Point mutations in a minibinder against Limulus polyphemus GILT-like protein 1

Target, GILT-like protein 1 from Limulus polyphemus: MMGLLTLLSRFLMATLVAQYVGAKTYEPVMVSVYYEALCPDSIDFVLEQLWPTYKKIPKIIQLDLVPHGKARTRMLNDGTWFFSCQHGENECYGNLVQTCAIQLLNNTDQSLSFIHCAMSSPHPNSAGPKCADKLKLAYEPISKCVNSEQGNKWQHKMAEKTDKQKLLHDFVPRIVINGEYSRKNQNKALYDFTGLVCKTYRGPKPEECHETKDDDL

Starting minibinder, 92 residues: MISNEGLEKLAGKVEGVLDPAQKESLRQLKGALPDVPDEKVAKLFYVYQALTNVLGVSNMDALEMAESIFKNASDEEIEALKEEGKELLAAQ

A model of the two together, with the target as the first chain:
Amino acid sequence: MMGLLTLLSRFLMATLVAQYVGAKTYEPVMVSVYYEALCPDSIDFVLEQLWPTYKKIPKIIQLDLVPHGKARTRMLNDGTWFFSCQHGENECYGNLVQTCAIQLLNNTDQSLSFIHCAMSSPHPNSAGPKCADKLKLAYEPISKCVNSEQGNKWQHKMAEKTDKQKLLHDFVPRIVINGEYSRKNQNKALYDFTGLVCKTYRGPKPEECHETKDDDL
Amino acid sequence: MISNEGLEKLAGKVEGVLDPAQKESLRQLKGALPDVPDEKVAKLFYVYQALTNVLGVSNMDALEMAESIFKNASDEEIEALKEEGKELLAAQ
């Protein structure tokens, strides 16, 4: 029979183990989105899947937004980078504005809020000043970046990141989970991004992961 | 890269007011033709804009066409192409 001291020792061990289990950290789900500022499918994903999911479960997402898509690149004779975008010069400008916002804000909540606001607008490429004002962000630093060699270099870095995905004839947006592309994850992301993130996360699921789309009756 | 002051001066040679995306495209055209006088870059910009905005040519192909026009066309031919470009843009 166990004495009182033995019961206390087992209880203390159980509580000590629980502390280490409860203190265990889990990596967030890394989500990379390779997209285009004026692409209708990119806009739909950001508005209908990415934004609602991020607002619901932000703590288990590490987000990497990469505006470039299937744009082509060329070095110009002055040593700067030229881009040719699928939806014209306005898309290239939209990509550049969003790139500058991502780099300068260096904060996922602010960057995604800005991009969501811009992509909700009739003309995402020109919505930056209004969206910055609405979100109480200064647009002047973003505008300065857009008009600079630094902004051009940062947009080229987005091109290099996207080129590693080898999109060629593939669908945009491309959604990459924990550094790995699969058609299964891609399809799931487009129709139930919250479900994909919740299923992928290896830690204790947030309460919001126990909801379904049909629970909003 | 052309300075922001230089870009504003170049933009002043184009009729009308350029929106920010158009001004960025103008900067890029100058970046492709850095040694070309601003007056001629402005003429080629009308051609570039007509190719992209009216004729549906990709930005890459339009840039290459503008470069080829600079290399191969006379000043008189560039003036004529500029006037055609302006007419196409005005008819939008």

The site on the target included strand residues R72, R74, L76, F82 and S84, a loop carrying N77 and D78, and helical residues around E89, Y93 and N147. The binder approached it mainly through helices 2 and 4. Nothing was measured experimentally, and all structures and binding effects are computational predictions. Each variant was built on and compared with the current lead, initially the starting design.

For P20I, the predicted binding outlook was strongly negative. In binder helix 2, both proline and isoleucine rested against target Y93, so the local contact did not explain the result. Elsewhere, binder A21 lost Y93, N59 lost its packing against target S84, and Q49 lost its hydrogen bond to target E89. New hydrogen bonds from binder Y48 and N59 to E89, and from the M1 backbone to target E149, evidently did not compensate.

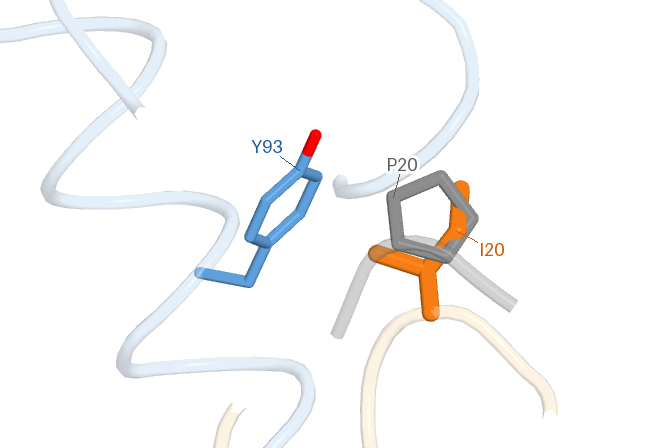
P20I beside target Y93, with the old side chain in gray, the new one in orange and target residues in blue. Each close-up shows one of several predicted models, with close polar atoms joined by dashes; the discussion ignores those that don't recur across predictions.

The binder carrying M60A was predicted to underperform the current lead by a wide margin, and it could not be placed reliably on the target. M60, in helix 4, had lain across target R72, T73, R74, F82 and S84, with its backbone hydrogen-bonded to S84. Alanine can offer the same backbone bond, so the loss probably reflected removal of the long, flexible side chain that covered this strand surface.

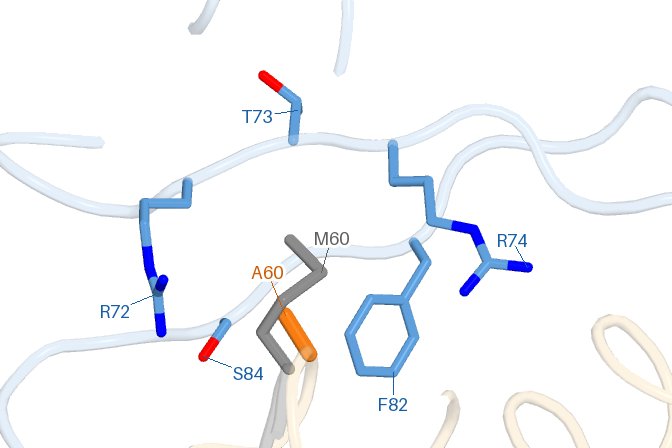
M60A laid onto the earlier design's pose, with target R72, T73, R74, F82 and S84.

Computationally, A32T bound far less favorably than the current lead, and its docking was uncertain. A32, in binder helix 2, had made a hydrogen bond through its backbone to target N77. Threonine is larger and branches at the beta carbon, which may have crowded this close approach or disturbed the helix.

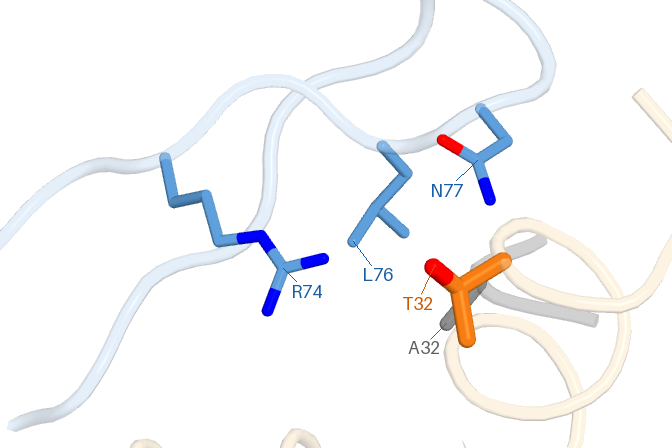
A32T with target R74, L76 and N77.

The predicted outcome for E67L was a large loss. E67, in binder helix 4, had formed a salt bridge with target R74, and the leucine variant yielded no dependable model of the complex. A hydrocarbon side chain cannot pair with arginine's positive charge, which suggested that the ionic contact helped fix this helix in place.

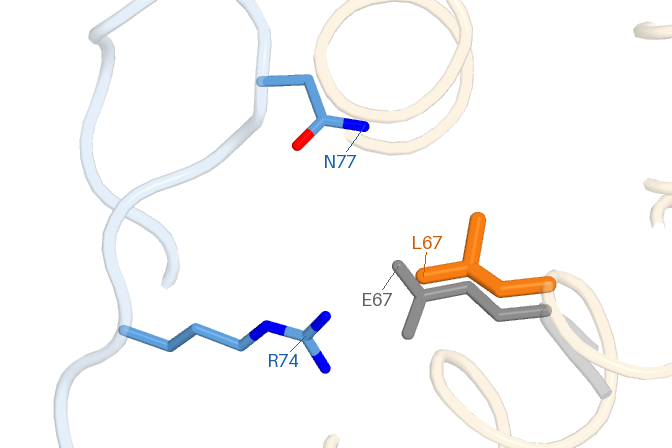
E67L with target R74 and N77.

In the L63I variant, the binder's modelled hold on the target was much weaker, with no well-defined binding mode. L63, in helix 4, had sat against the ring of target F82. Isoleucine has the same size and hydrophobic character but branches closer to the backbone, so side-chain shape or a lower preference for helices was the likely cause.

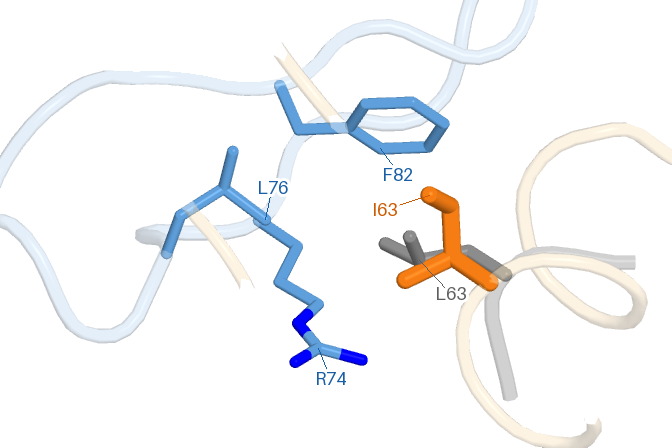
L63I with target R74, L76 and F82.

The R27G form was predicted to grip the target far less tightly, and its position on the target was unresolved. R27, in binder helix 2, had lain alongside target N147. Glycine removed that side chain and added backbone flexibility within a helix, and either effect could have contributed.

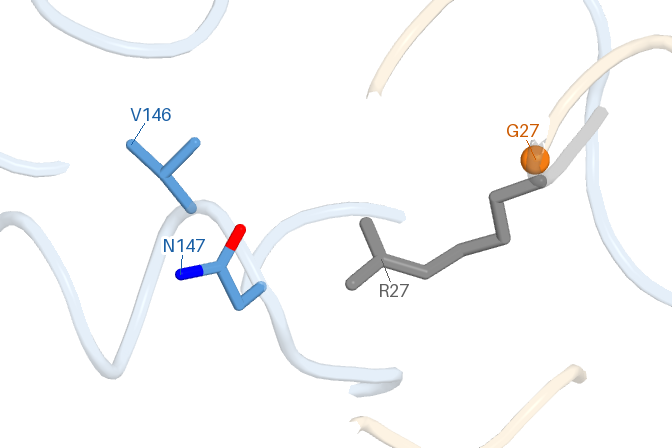
R27G laid onto the earlier design's pose, with target V146 and N147.

For N59Q, the predicted binding outlook was positive, and this variant became the current lead. In binder helix 4, N59 had contacted target F82 and S84, bonded to S84 through its own backbone, and hydrogen-bonded to the backbone of target E89. Glutamine kept the F82 and S84 contacts, moved the other hydrogen bond to the backbone of target C85, and also nestled against G88 and E89. Its extra methylene apparently let the amide fit this stretch more closely. Elsewhere, binder A21 reached target E89, Q28 reached target L76, and N53 gained a hydrogen bond to E89.

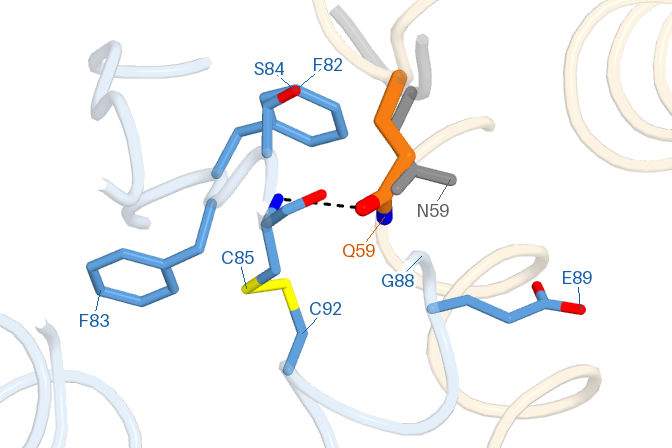
N59Q with target F82, S84, C85, G88 and E89.

The binder carrying S25E was predicted to fall far short of the current lead, which now contained Q59, and no trustworthy complex emerged. S25, in helix 2, had hydrogen-bonded to target E89. The mutation replaced a small hydroxyl donor with a longer, negatively charged group, which probably both crowded and repelled the target's carboxylate.

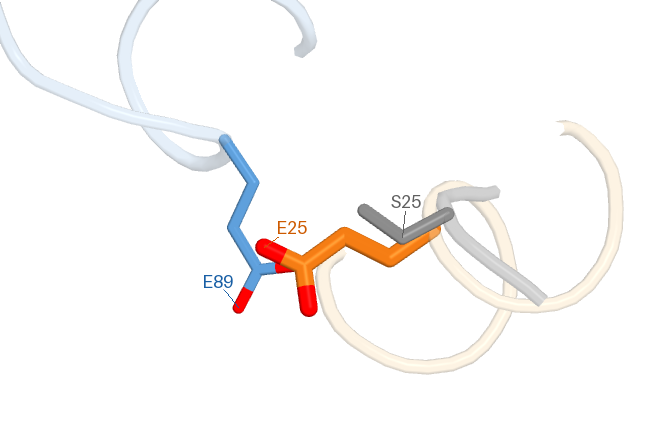
S25E laid onto the earlier design's pose, with target E89.

Computationally, G31K bound less favorably than the current lead. G31, in binder helix 2, had formed backbone-to-backbone hydrogen bonds with target N77 and D78. Lysine gave these up, instead touching target L76 and hydrogen-bonding to T80. Binder R27 gained a hydrogen bond to target N147, but M1, A21 and Q28 lost their contacts with target T80, E89 and L76, respectively. Having no side chain probably let glycine bring the main chains together, an advantage that the new contacts did not replace.

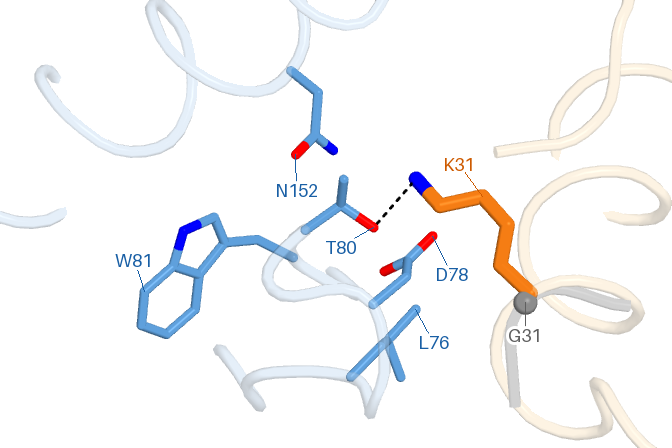
G31K with target L76, D78, T80, W81 and N152.

The predicted outcome for Q59E was a heavy loss, and the binder's placement became uncertain. Binder Q59 had fitted among target F82, S84, G88 and E89 while bonding to the C85 backbone. Glutamate has nearly the same shape, but its side chain cannot donate a hydrogen bond and would put negative charge beside target E89. The neutral amide, present in both asparagine and glutamine, therefore seemed important as well as reach.

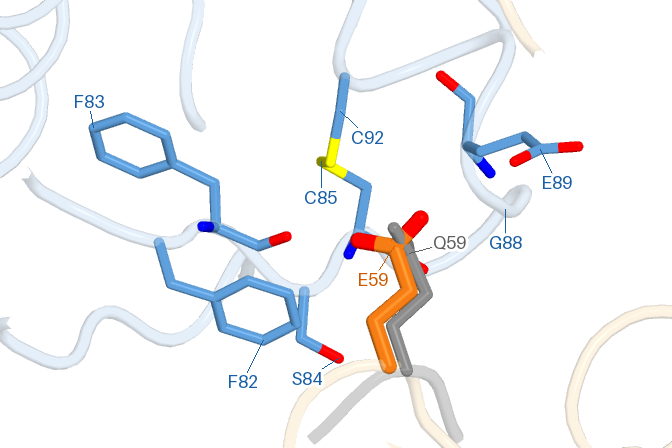
Q59E laid onto the earlier design's pose, with target F82, S84, C85, G88 and E89.

In the E67K variant, the modelled hold on the target was far weaker, and no reliable arrangement was found. The mutation replaced the acidic partner of target R74 with a positive charge likely to repel it. Together with the leucine result, this pointed to a need for negative charge at binder position 67.

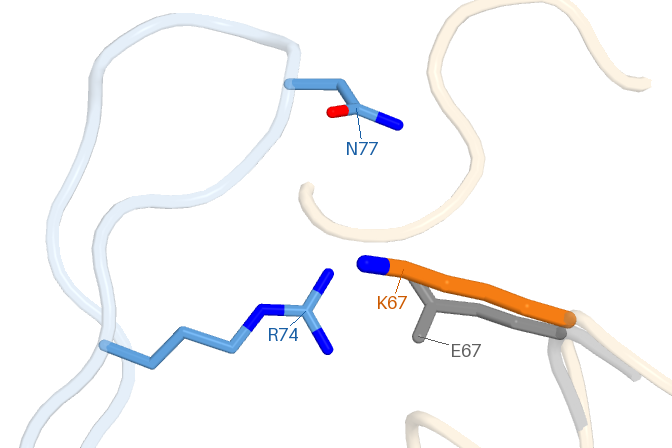
E67K laid onto the earlier design's pose, with target R74 and N77.

The M60E form was predicted to grip the target much less tightly. Glutamate kept the backbone hydrogen bond to target S84 and formed a salt bridge with target R72, but it lost methionine's broad packing from R72 through R74 and over F82 and S84. Binder N53 also lost its bond to target E89, and Q59 lost contact with F82. As with alanine, nonpolar coverage appeared to be what was missing, and a new charge pair did not make up for it.

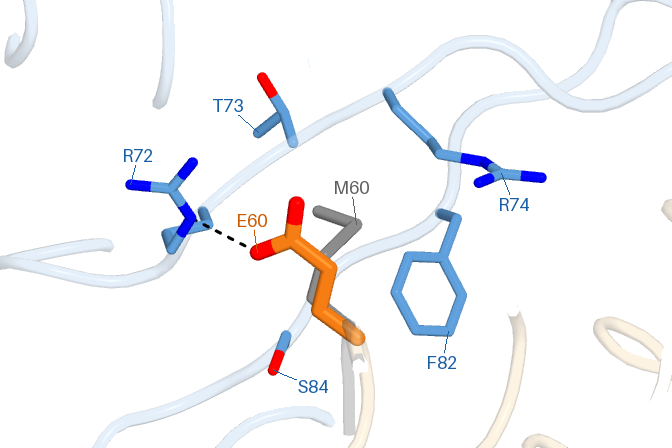
M60E with target R72, T73, R74, F82 and S84.

For L63V, the predicted binding outlook was strongly negative. Valine still touched target F82, as leucine had, but binder Q28 no longer reached target L76 and N53 lost its hydrogen bond to target E89. Valine and isoleucine are both beta-branched, and their shared outcome suggested that leucine's shape or its suitability for helices mattered beyond simply contacting the ring.

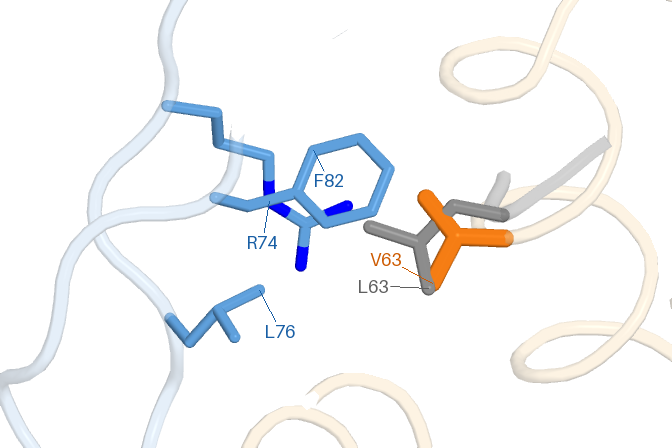
L63V with target R74, L76 and F82.

The binder carrying E24Q was predicted to outperform the current lead and replaced it, retaining N59Q. In the N59Q design, E24 of helix 2 had leaned against target L96. Glutamine instead lay against target Y93 and hydrogen-bonded to the V146 backbone and to N147, while binder R27 also gained a hydrogen bond to N147. An amide can donate to a backbone carbonyl where a carboxylate cannot, which plausibly explained the gain, along with removing a charge from a partly hydrophobic surface.

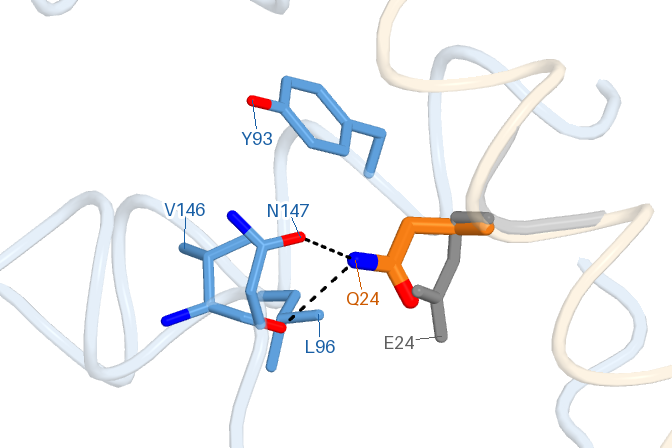
E24Q with target Y93, L96, V146 and N147.

Computationally, Y48H bound comparably to the current lead and was not kept. Y48, in binder helix 3, had only grazed target F82, and histidine made no consistent contact with the target. Binder Q59 lost its packing against F82 without a clear penalty. The tyrosine ring thus seemed to contribute little directly to the interface.

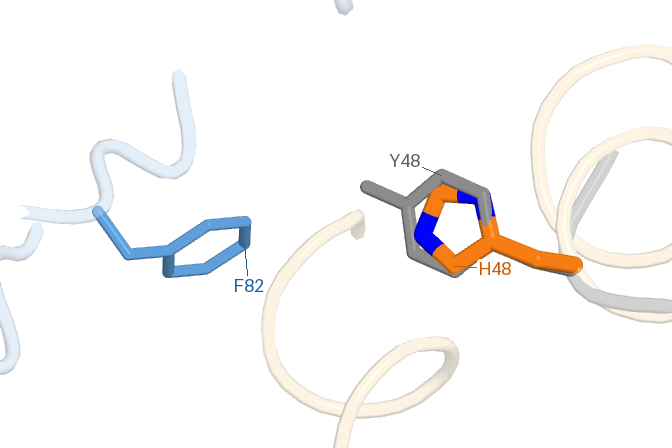
Y48H with target F82.

The predicted outcome for M1A was essentially neutral, and the current lead stood. At the binder's N-terminus, methionine had touched target T80, S148 and E149, whereas alanine touched only E149. Binder R27 lost both its packing and its hydrogen bond with target N147, while N4 gained a hydrogen bond to the N147 backbone. Either that new bond offset the losses or the lost contacts were worth little.

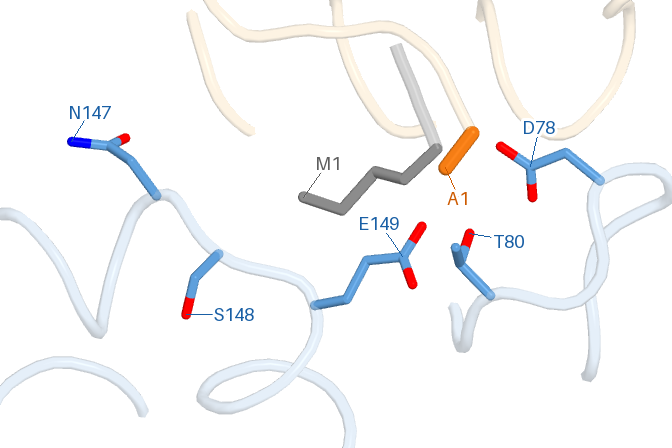
M1A with target D78, T80, N147, S148 and E149.

In the P20K variant, the modelled hold on the target was about the same, so the current lead was retained. Lysine lay against target Y93 as proline had, presumably through its aliphatic stem. Proline was therefore not essential in this background. The large loss with isoleucine might have reflected its branching, but it arose in the starting design, and the Y93 contact did not distinguish the two results.

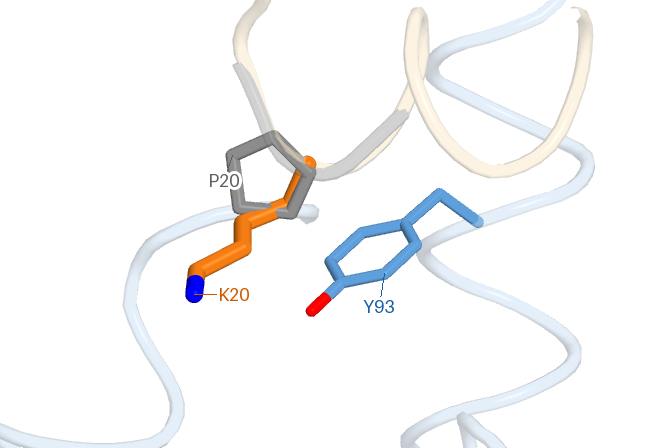
P20K with target Y93.

The best design overall carried E24Q/N59Q. It was predicted to bind far better than the starting design, and its interface was modelled with confidence.

Final sequence: MISNEGLEKLAGKVEGVLDPAQKQSLRQLKGALPDVPDEKVAKLFYVYQALTNVLGVSQMDALEMAESIFKNASDEEIEALKEEGKELLAAQ

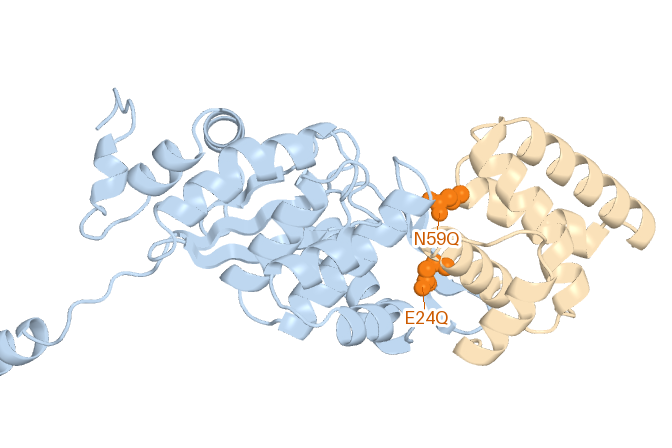
The final complex, with the target in pale blue, the binder in pale orange and the side chains that differ from the start as orange spheres.

Against this target, the predictions favored a binder that covers the strand surface around F82 with well-fitted nonpolar side chains and supplies hydrogen-bond donors to the neighboring polar groups. On binder helix 4, that meant methionine at position 60 across target R72 to R74 and F82, leucine at 63 against F82, and glutamate at 67 opposite R74. Glutamine was preferred at binder positions 59 and 24, where its neutral amide reached the target backbone at C85 and V146, respectively. On helix 2, the predictions favored serine at 25 for target E89, arginine over glycine at 27 beside N147, and the small G31 and A32 against the N77–D78 loop. Binder Q49 and N53 also hydrogen-bonded to target E89, although neither was mutated.

The predictions disfavored negative charge near target E89, a nonpolar or positive replacement for the acid opposite R74, added bulk against the loop, and shortening or charging binder M60. Beta-branched residues fared poorly wherever they were tried, at binder positions 20, 32 and 63. Alanine at 1, lysine at 20 and histidine at 48 were each tolerated but brought no predicted gain.